Designing a nanobody against a cupin domain protein from Aspergillus flavus

The target was the (S)-ureidoglycine aminohydrolase cupin domain-containing protein: MSVGFSHHANADKDNAEKPISCDFFRLEKGSPLVHTYMCDEMKIITKGEFQISDETGQTVSAKPGDVFYFPRGTKATYTTESYGVGFYVWLFHSRRSDEC

Starting nanobody, numbered sequentially along its chain: QVQLQESGGGLVQAGGSLRLSCAASGGNFSNGLMAWFRQAPGKAREFAAGINSYLGYTDYEDSVKGRFTISRDNAKNTMYLQMNSLKPEDTAVYYCAAIPGLYLNNLSDESKYNYWGKGTQVTVSS

Predicted starting complex, target first:
């Protein structure tokens, strides 16, 4: 098992025009997680470790406390030799899937 | 093929000034970090100054604070290090380093930097 989800928070009811959302995610050792960001996202690593690669194959070793920005359109690949946990924040319209 | 090219090194008298340049090509550095590291003879390479131009913050090693100023011209994709009040202990090879994209916060963590220039020698004579 390589990916787990927690409950996320969404401010859509409080700011329908530009809601802010956040969540935690967990990745276990296993197959790489490949993700294309549909929205601008800020992320902090909170536990464990990741290797995070971009489309060029360049890789950053990520540890707790490291902060990342993923612009909309970024394709990133995550791996871990053990596990990793991140907390992330993005602008997301749950009712307007074509808008971030 | 990201390339970083330093320039502006040379010999200078103590108390003098130099400006180093690092021209970057072949990548997108607007969201990433750029930094200067330096290596004195017989010593480990150490952080001197770093900049995150996207978020607008800089950091400096304590021994250069107030004397060195890092800046970046995003239109020219070039980072600068203005070095004033130079001392003999500033003598070192100065390396430009970069992380293209994504990582935002620990400017001094050498292990995060994926791209390195070949270095430029700065020699400060007494």

All structures and binding effects described here are computed predictions, however plausible, and none was measured.

Round 1. Changing the binder's L to Y at position 104 and D to S at position 109 seemed to diminish predicted affinity. L104 had touched target M42, V67, F68 and Y69, while D109 had formed a salt bridge with target K63. The variant could not be placed reliably, and the starting design remained the baseline.

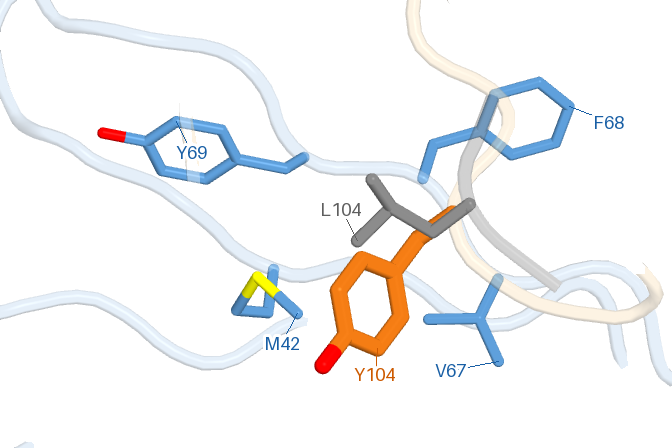
L to Y at position 104 near target M42, V67, F68 and Y69, with the old side chain gray, the new one orange and the target's residues blue. These views use one predicted model apiece and draw its polar contacts as dashes; only those that persist from model to model count as bonds in the text.

Round 2. The predicted effect of L to I at position 102 and N to L at position 105 was positive. The binder shifted, with I102 lying against target D54, V60 and F68 rather than F70. L105 reached target M42 and paired its backbone with target V67, while backbone bonding to target Y69 passed from binder position 102 to 103. Better burial of nonpolar surface may have outweighed the lost side-chain hydrogen bonds. Both changes entered the baseline.

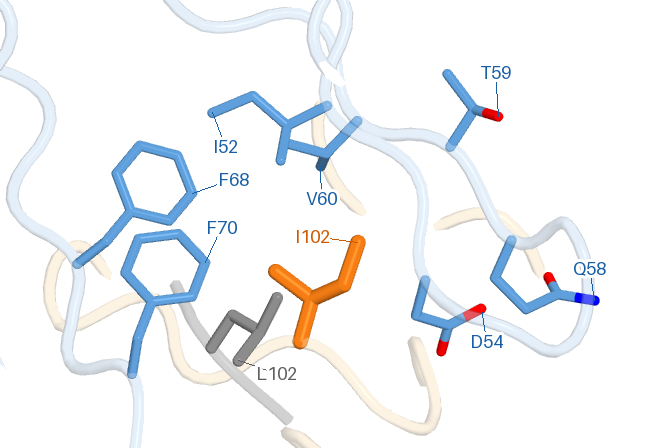
L to I at position 102, with target D54, V60, F68 and F70.

Round 3. L to G at position 55, I to L at position 102 and L to G at position 104 were together a large step backward in predicted binding. No dependable pose emerged. Glycine would leave nothing to cover target Y69 from position 55, or target D66 and F68 from position 104, and could also loosen the loops.

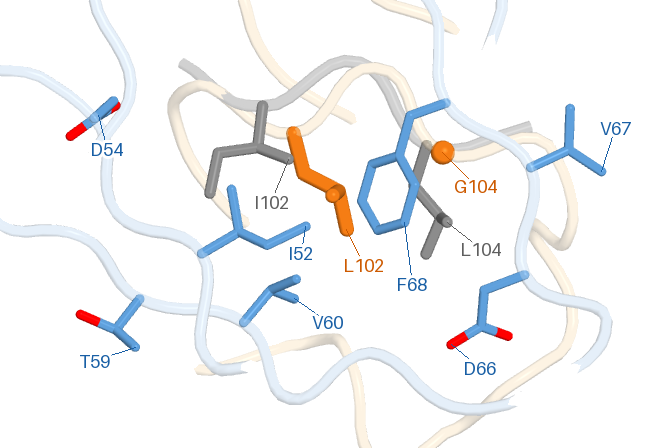
I to L at position 102 and L to G at position 104, laid onto the earlier pose, with target V60, D66 and F68.

Round 4. I to L at position 99 came out a winner for predicted binding by a wide margin. L99 kept the contact with target V60 and added Q58, which also gained hydrogen bonds to the binder's N114 and P100 backbone. Leucine branches farther from the backbone than isoleucine, which perhaps let the CDR3 loop settle better here. L99 joined the baseline.

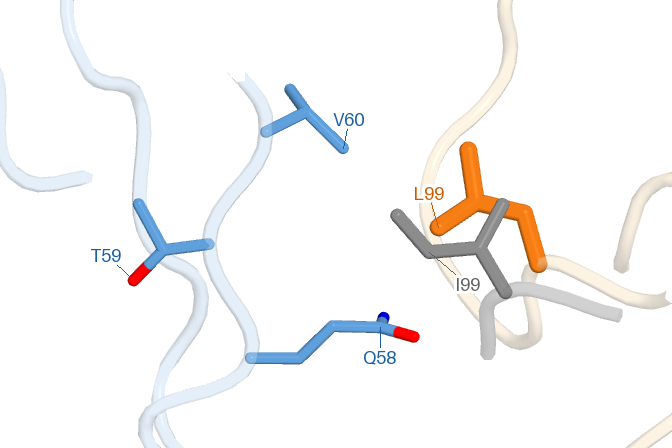
I to L at position 99, with target Q58, T59 and V60.

Round 5. Applying L to F at position 55, L to N at position 104 and L to G at position 105 yielded a much looser predicted binder. The old leucines had covered target Y69, F68, M42 and V67. The variant had no trustworthy pose, so lost hydrophobic cover from positions 104 and 105 was only a possible cause.

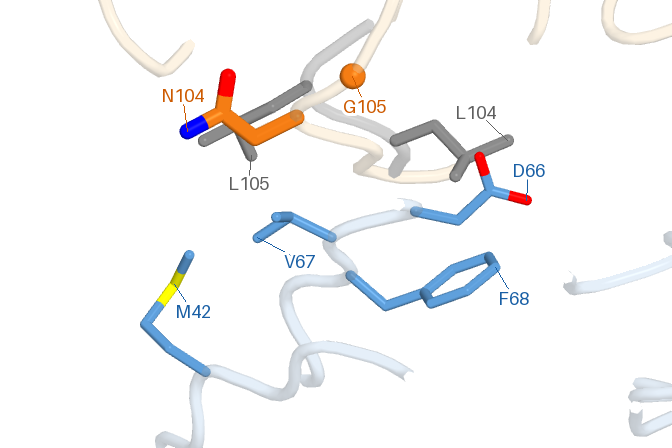
L to N at position 104 and L to G at position 105, with target M42, D66, V67 and F68.

Round 6. According to the prediction, the variant with N to R at position 31, Y to V at position 103 and L to F at position 104 bound better than the baseline. R31 reached target P71, where N31 had made no lasting contact. V103 let go of P71 but kept the backbone bond to target Y69. F104 added target V67 to D66 and F68, as might suit a broader nonpolar side chain. All three were carried forward, their separate contributions unresolved.

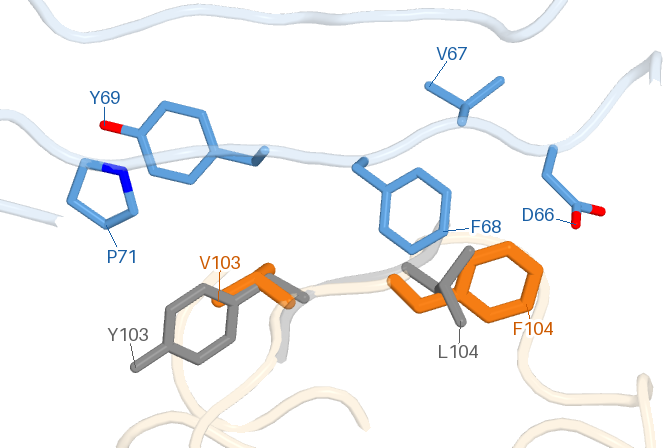
Y to V at position 103 and L to F at position 104, with target D66, V67, F68, Y69 and P71.

Round 7. N to K at position 114 appeared to weaken modelled affinity. Lysine kept the hydrogen bond to the backbone of target T59 and rested on V60, but lost the bond to Q58. A short amide probably suited that neighboring glutamine better than a long, charged chain did.

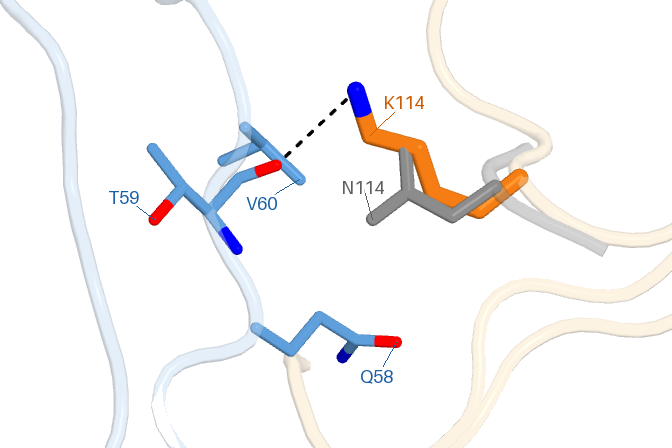
N to K at position 114, with target Q58, T59 and V60.

Round 8. The computed effect of L to V at position 99 and L to M at position 105 was strongly negative. The shorter V99 only grazed target V60 and no longer reached Q58. M105 stayed paired with target V67 but left M42 and F68. Either loss of packing could have mattered.

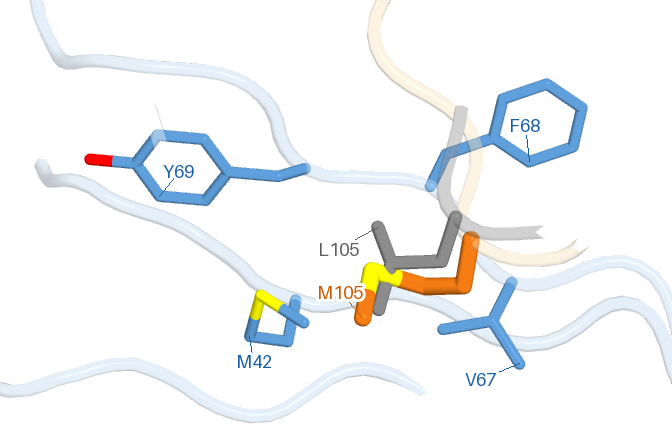
L to M at position 105, with target M42, V67, F68 and Y69.

Round 9. In predicted binding, Y to W at position 54 was a step back from the baseline. Both side chains lay against target Y69 and P71, so the contacts did not explain the difference.

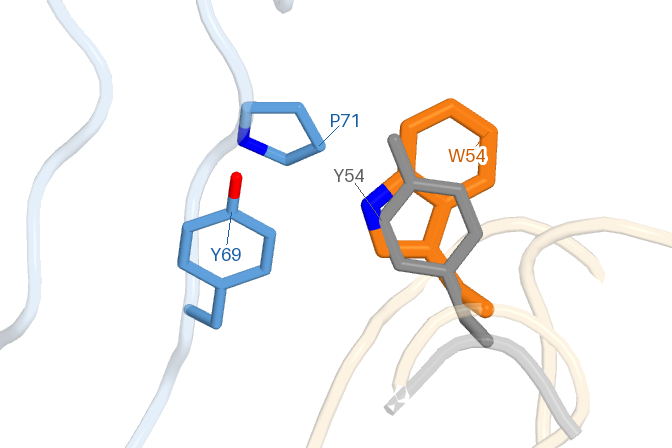
Y to W at position 54, with target Y69 and P71.

Round 10. R to I at position 31 could be called roughly neutral for predicted binding. Isoleucine did not hold target P71, and binder Y54 lost its packing too, while new contacts appeared with target S53 and T56. The arginine therefore seemed dispensable, although it stayed in the baseline.

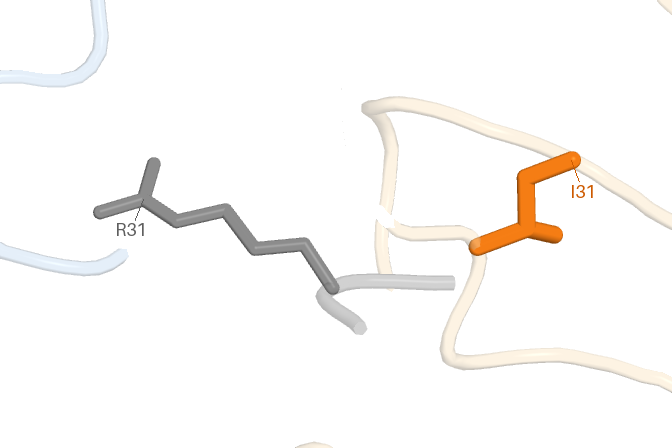
R to I at position 31, with the old binder laid onto the new pose and no target residue near enough to draw.

Round 11. Combining I to F at position 102, F to I at position 104 and K to I at position 112 gave a far looser binder in the model. F102 spread toward target I52 and S53 but left F68, and I104 retained only F68. I112 touched target V60 but could supply neither the lysine's salt bridge to target D66 nor its hydrogen bond to the S61 backbone. New bonds from binder N106 apparently did not compensate.

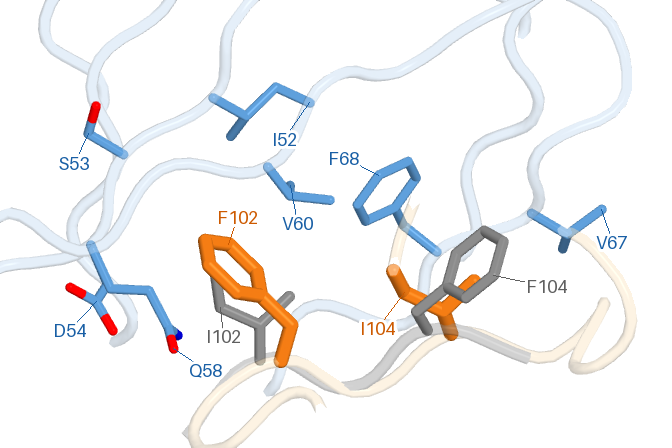
I to F at position 102 and F to I at position 104, with target I52, S53, V60, V67 and F68.

Round 12. The variant with N to A at position 114 was predicted to bind worse than the baseline. Alanine just brushed target Q58, and the hydrogen bonds to Q58 and T59 disappeared. Together with round 7, this suggested that the amide's bonding was useful.

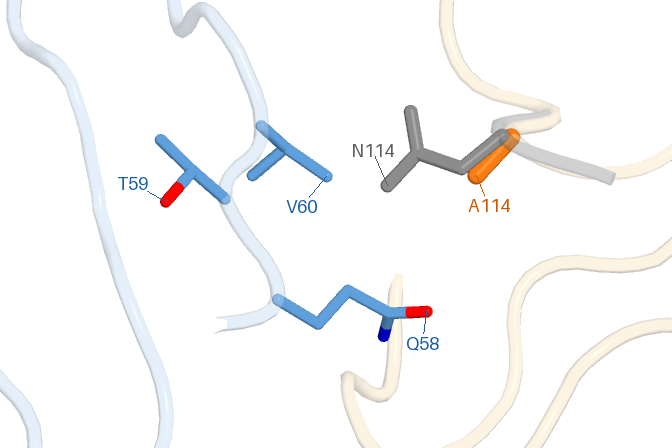
N to A at position 114, with target Q58, T59 and V60.

Round 13. L to F at position 99 seemed to lower predicted affinity. The ring added target T59 to Q58 and V60, but the bond from binder P100 to Q58 was lost and I102 changed neighbors. The extra bulk may have displaced the loop.

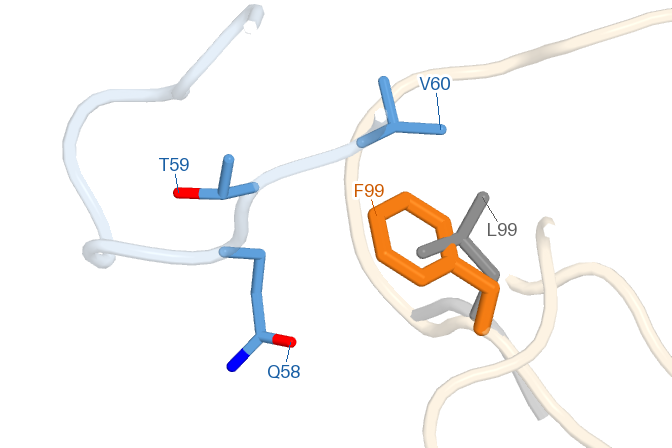
L to F at position 99, with target Q58, T59 and V60.

Round 14. The modelled effect of P to F at position 100 and L to K at position 105 was sharply negative, and the pose was uncertain. Proline had met target Q58 and probably stiffened the loop, while lysine would bring a charge toward the nonpolar target residues M42, V67 and F68. Either could have been responsible.

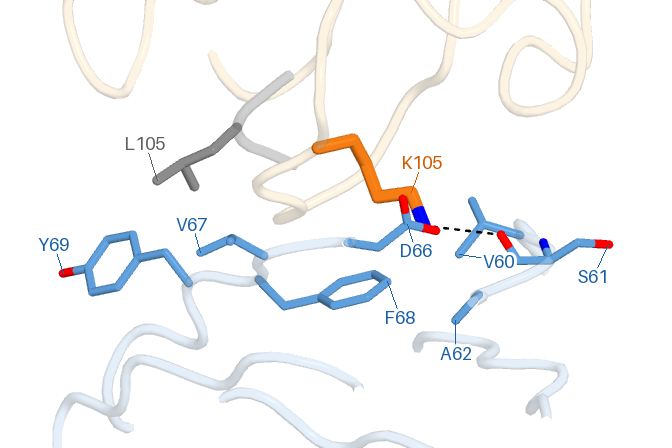
L to K at position 105, with target D66, V67, F68 and Y69.

Round 15. For predicted binding, I to R at position 102 was a major setback. Isoleucine had nestled against target D54, Q58, V60 and F68, whereas the arginine variant found no convincing pose. Despite the acidic D54, this pocket seemed to prefer a compact hydrophobic residue.

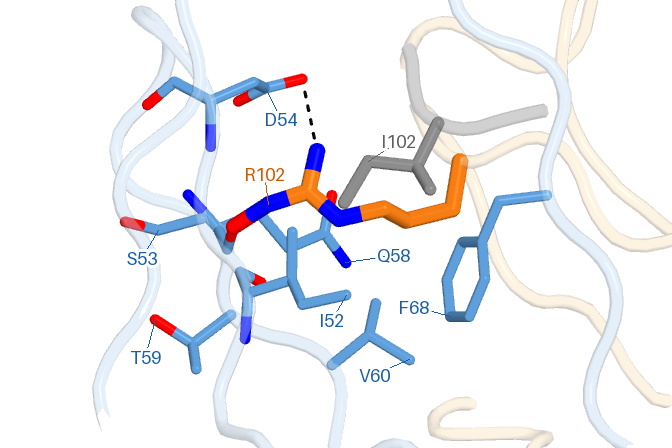
I to R at position 102, with target D54, Q58, V60 and F68.

Round 16. Y to F at position 54, F to Y at position 104 and N to H at position 114 together lost heavily in predicted binding. F54 kept the old contacts. Y104 gained a hydrogen bond to target D66 but left V67, and H114 lost the bond to target Q58. That last loss echoed rounds 7 and 12, though it was not isolated here.

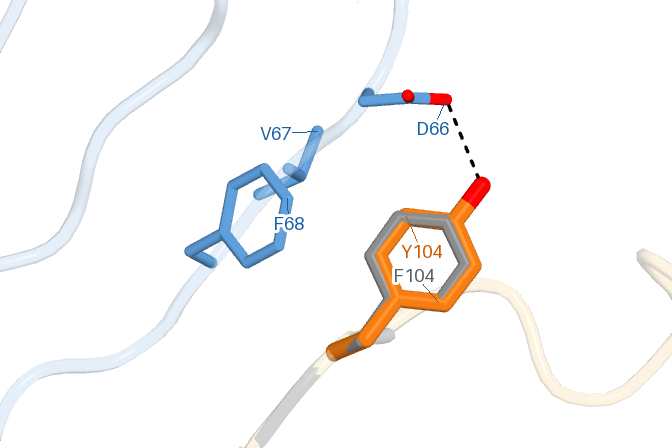
F to Y at position 104, with target D66, V67 and F68.

Round 17. Making F to L at position 104 and L to Y at position 105 yielded a looser predicted binder. L104 touched only target F68, and Y105 kept its pairing with target V67 but lost M42 and F68. Thinner coverage of this patch was a likely cause.

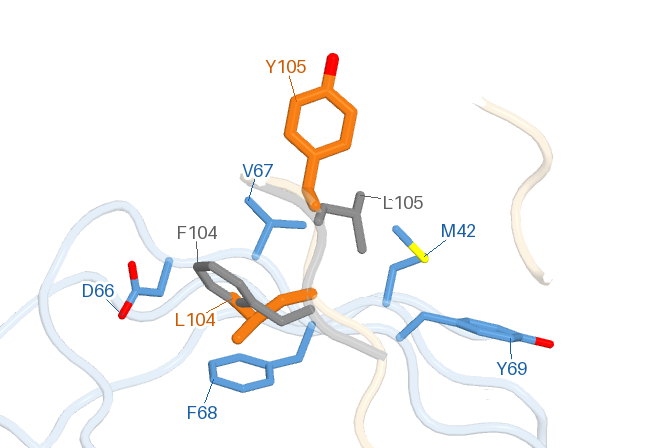
L to Y at position 105 and F to L at position 104, with target M42, D66, V67 and F68.

The best design carried the changes from rounds 2, 4 and 6. It was predicted to bind far better than the start, with moderate confidence in its interface.

Final sequence: QVQLQESGGGLVQAGGSLRLSCAASGGNFSRGLMAWFRQAPGKAREFAAGINSYLGYTDYEDSVKGRFTISRDNAKNTMYLQMNSLKPEDTAVYYCAALPGIVFLNLSDESKYNYWGKGTQVTVSS

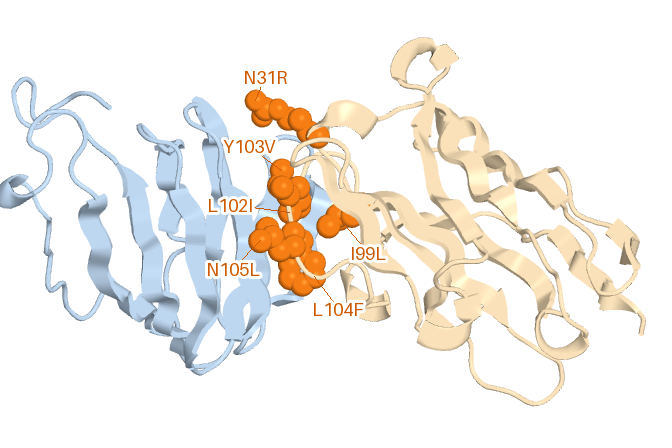
The whole final complex, with the target pale blue, the binder pale orange and side chains that differ from the start as orange spheres.

The predictions favored a CDR3 loop that paired with the target's strand, using the backbone of binder positions 103 and 105 against target Y69 and V67. Around that pairing they favored closely fitting hydrophobic side chains: leucine at 99 against target Q58 and V60, isoleucine at 102 against V60 and F68, and phenylalanine at 104 with leucine at 105 over V67, F68 and M42. The evidence at 104 and 105 came only from combined changes.

Among polar contacts, the predictions supported binder N114 bonding to target Q58 and T59. The salt bridges from binder D109 to target K63 and binder K112 to target D66 were retained but never tested alone. Position 31 appeared tolerant, and tyrosine was preferred to tryptophan at 54. The predictions argued against a bulky ring at 99, arginine at 102 and giving up the amide at 114, and more tentatively against glycine at 104 or 105 and charge at 105.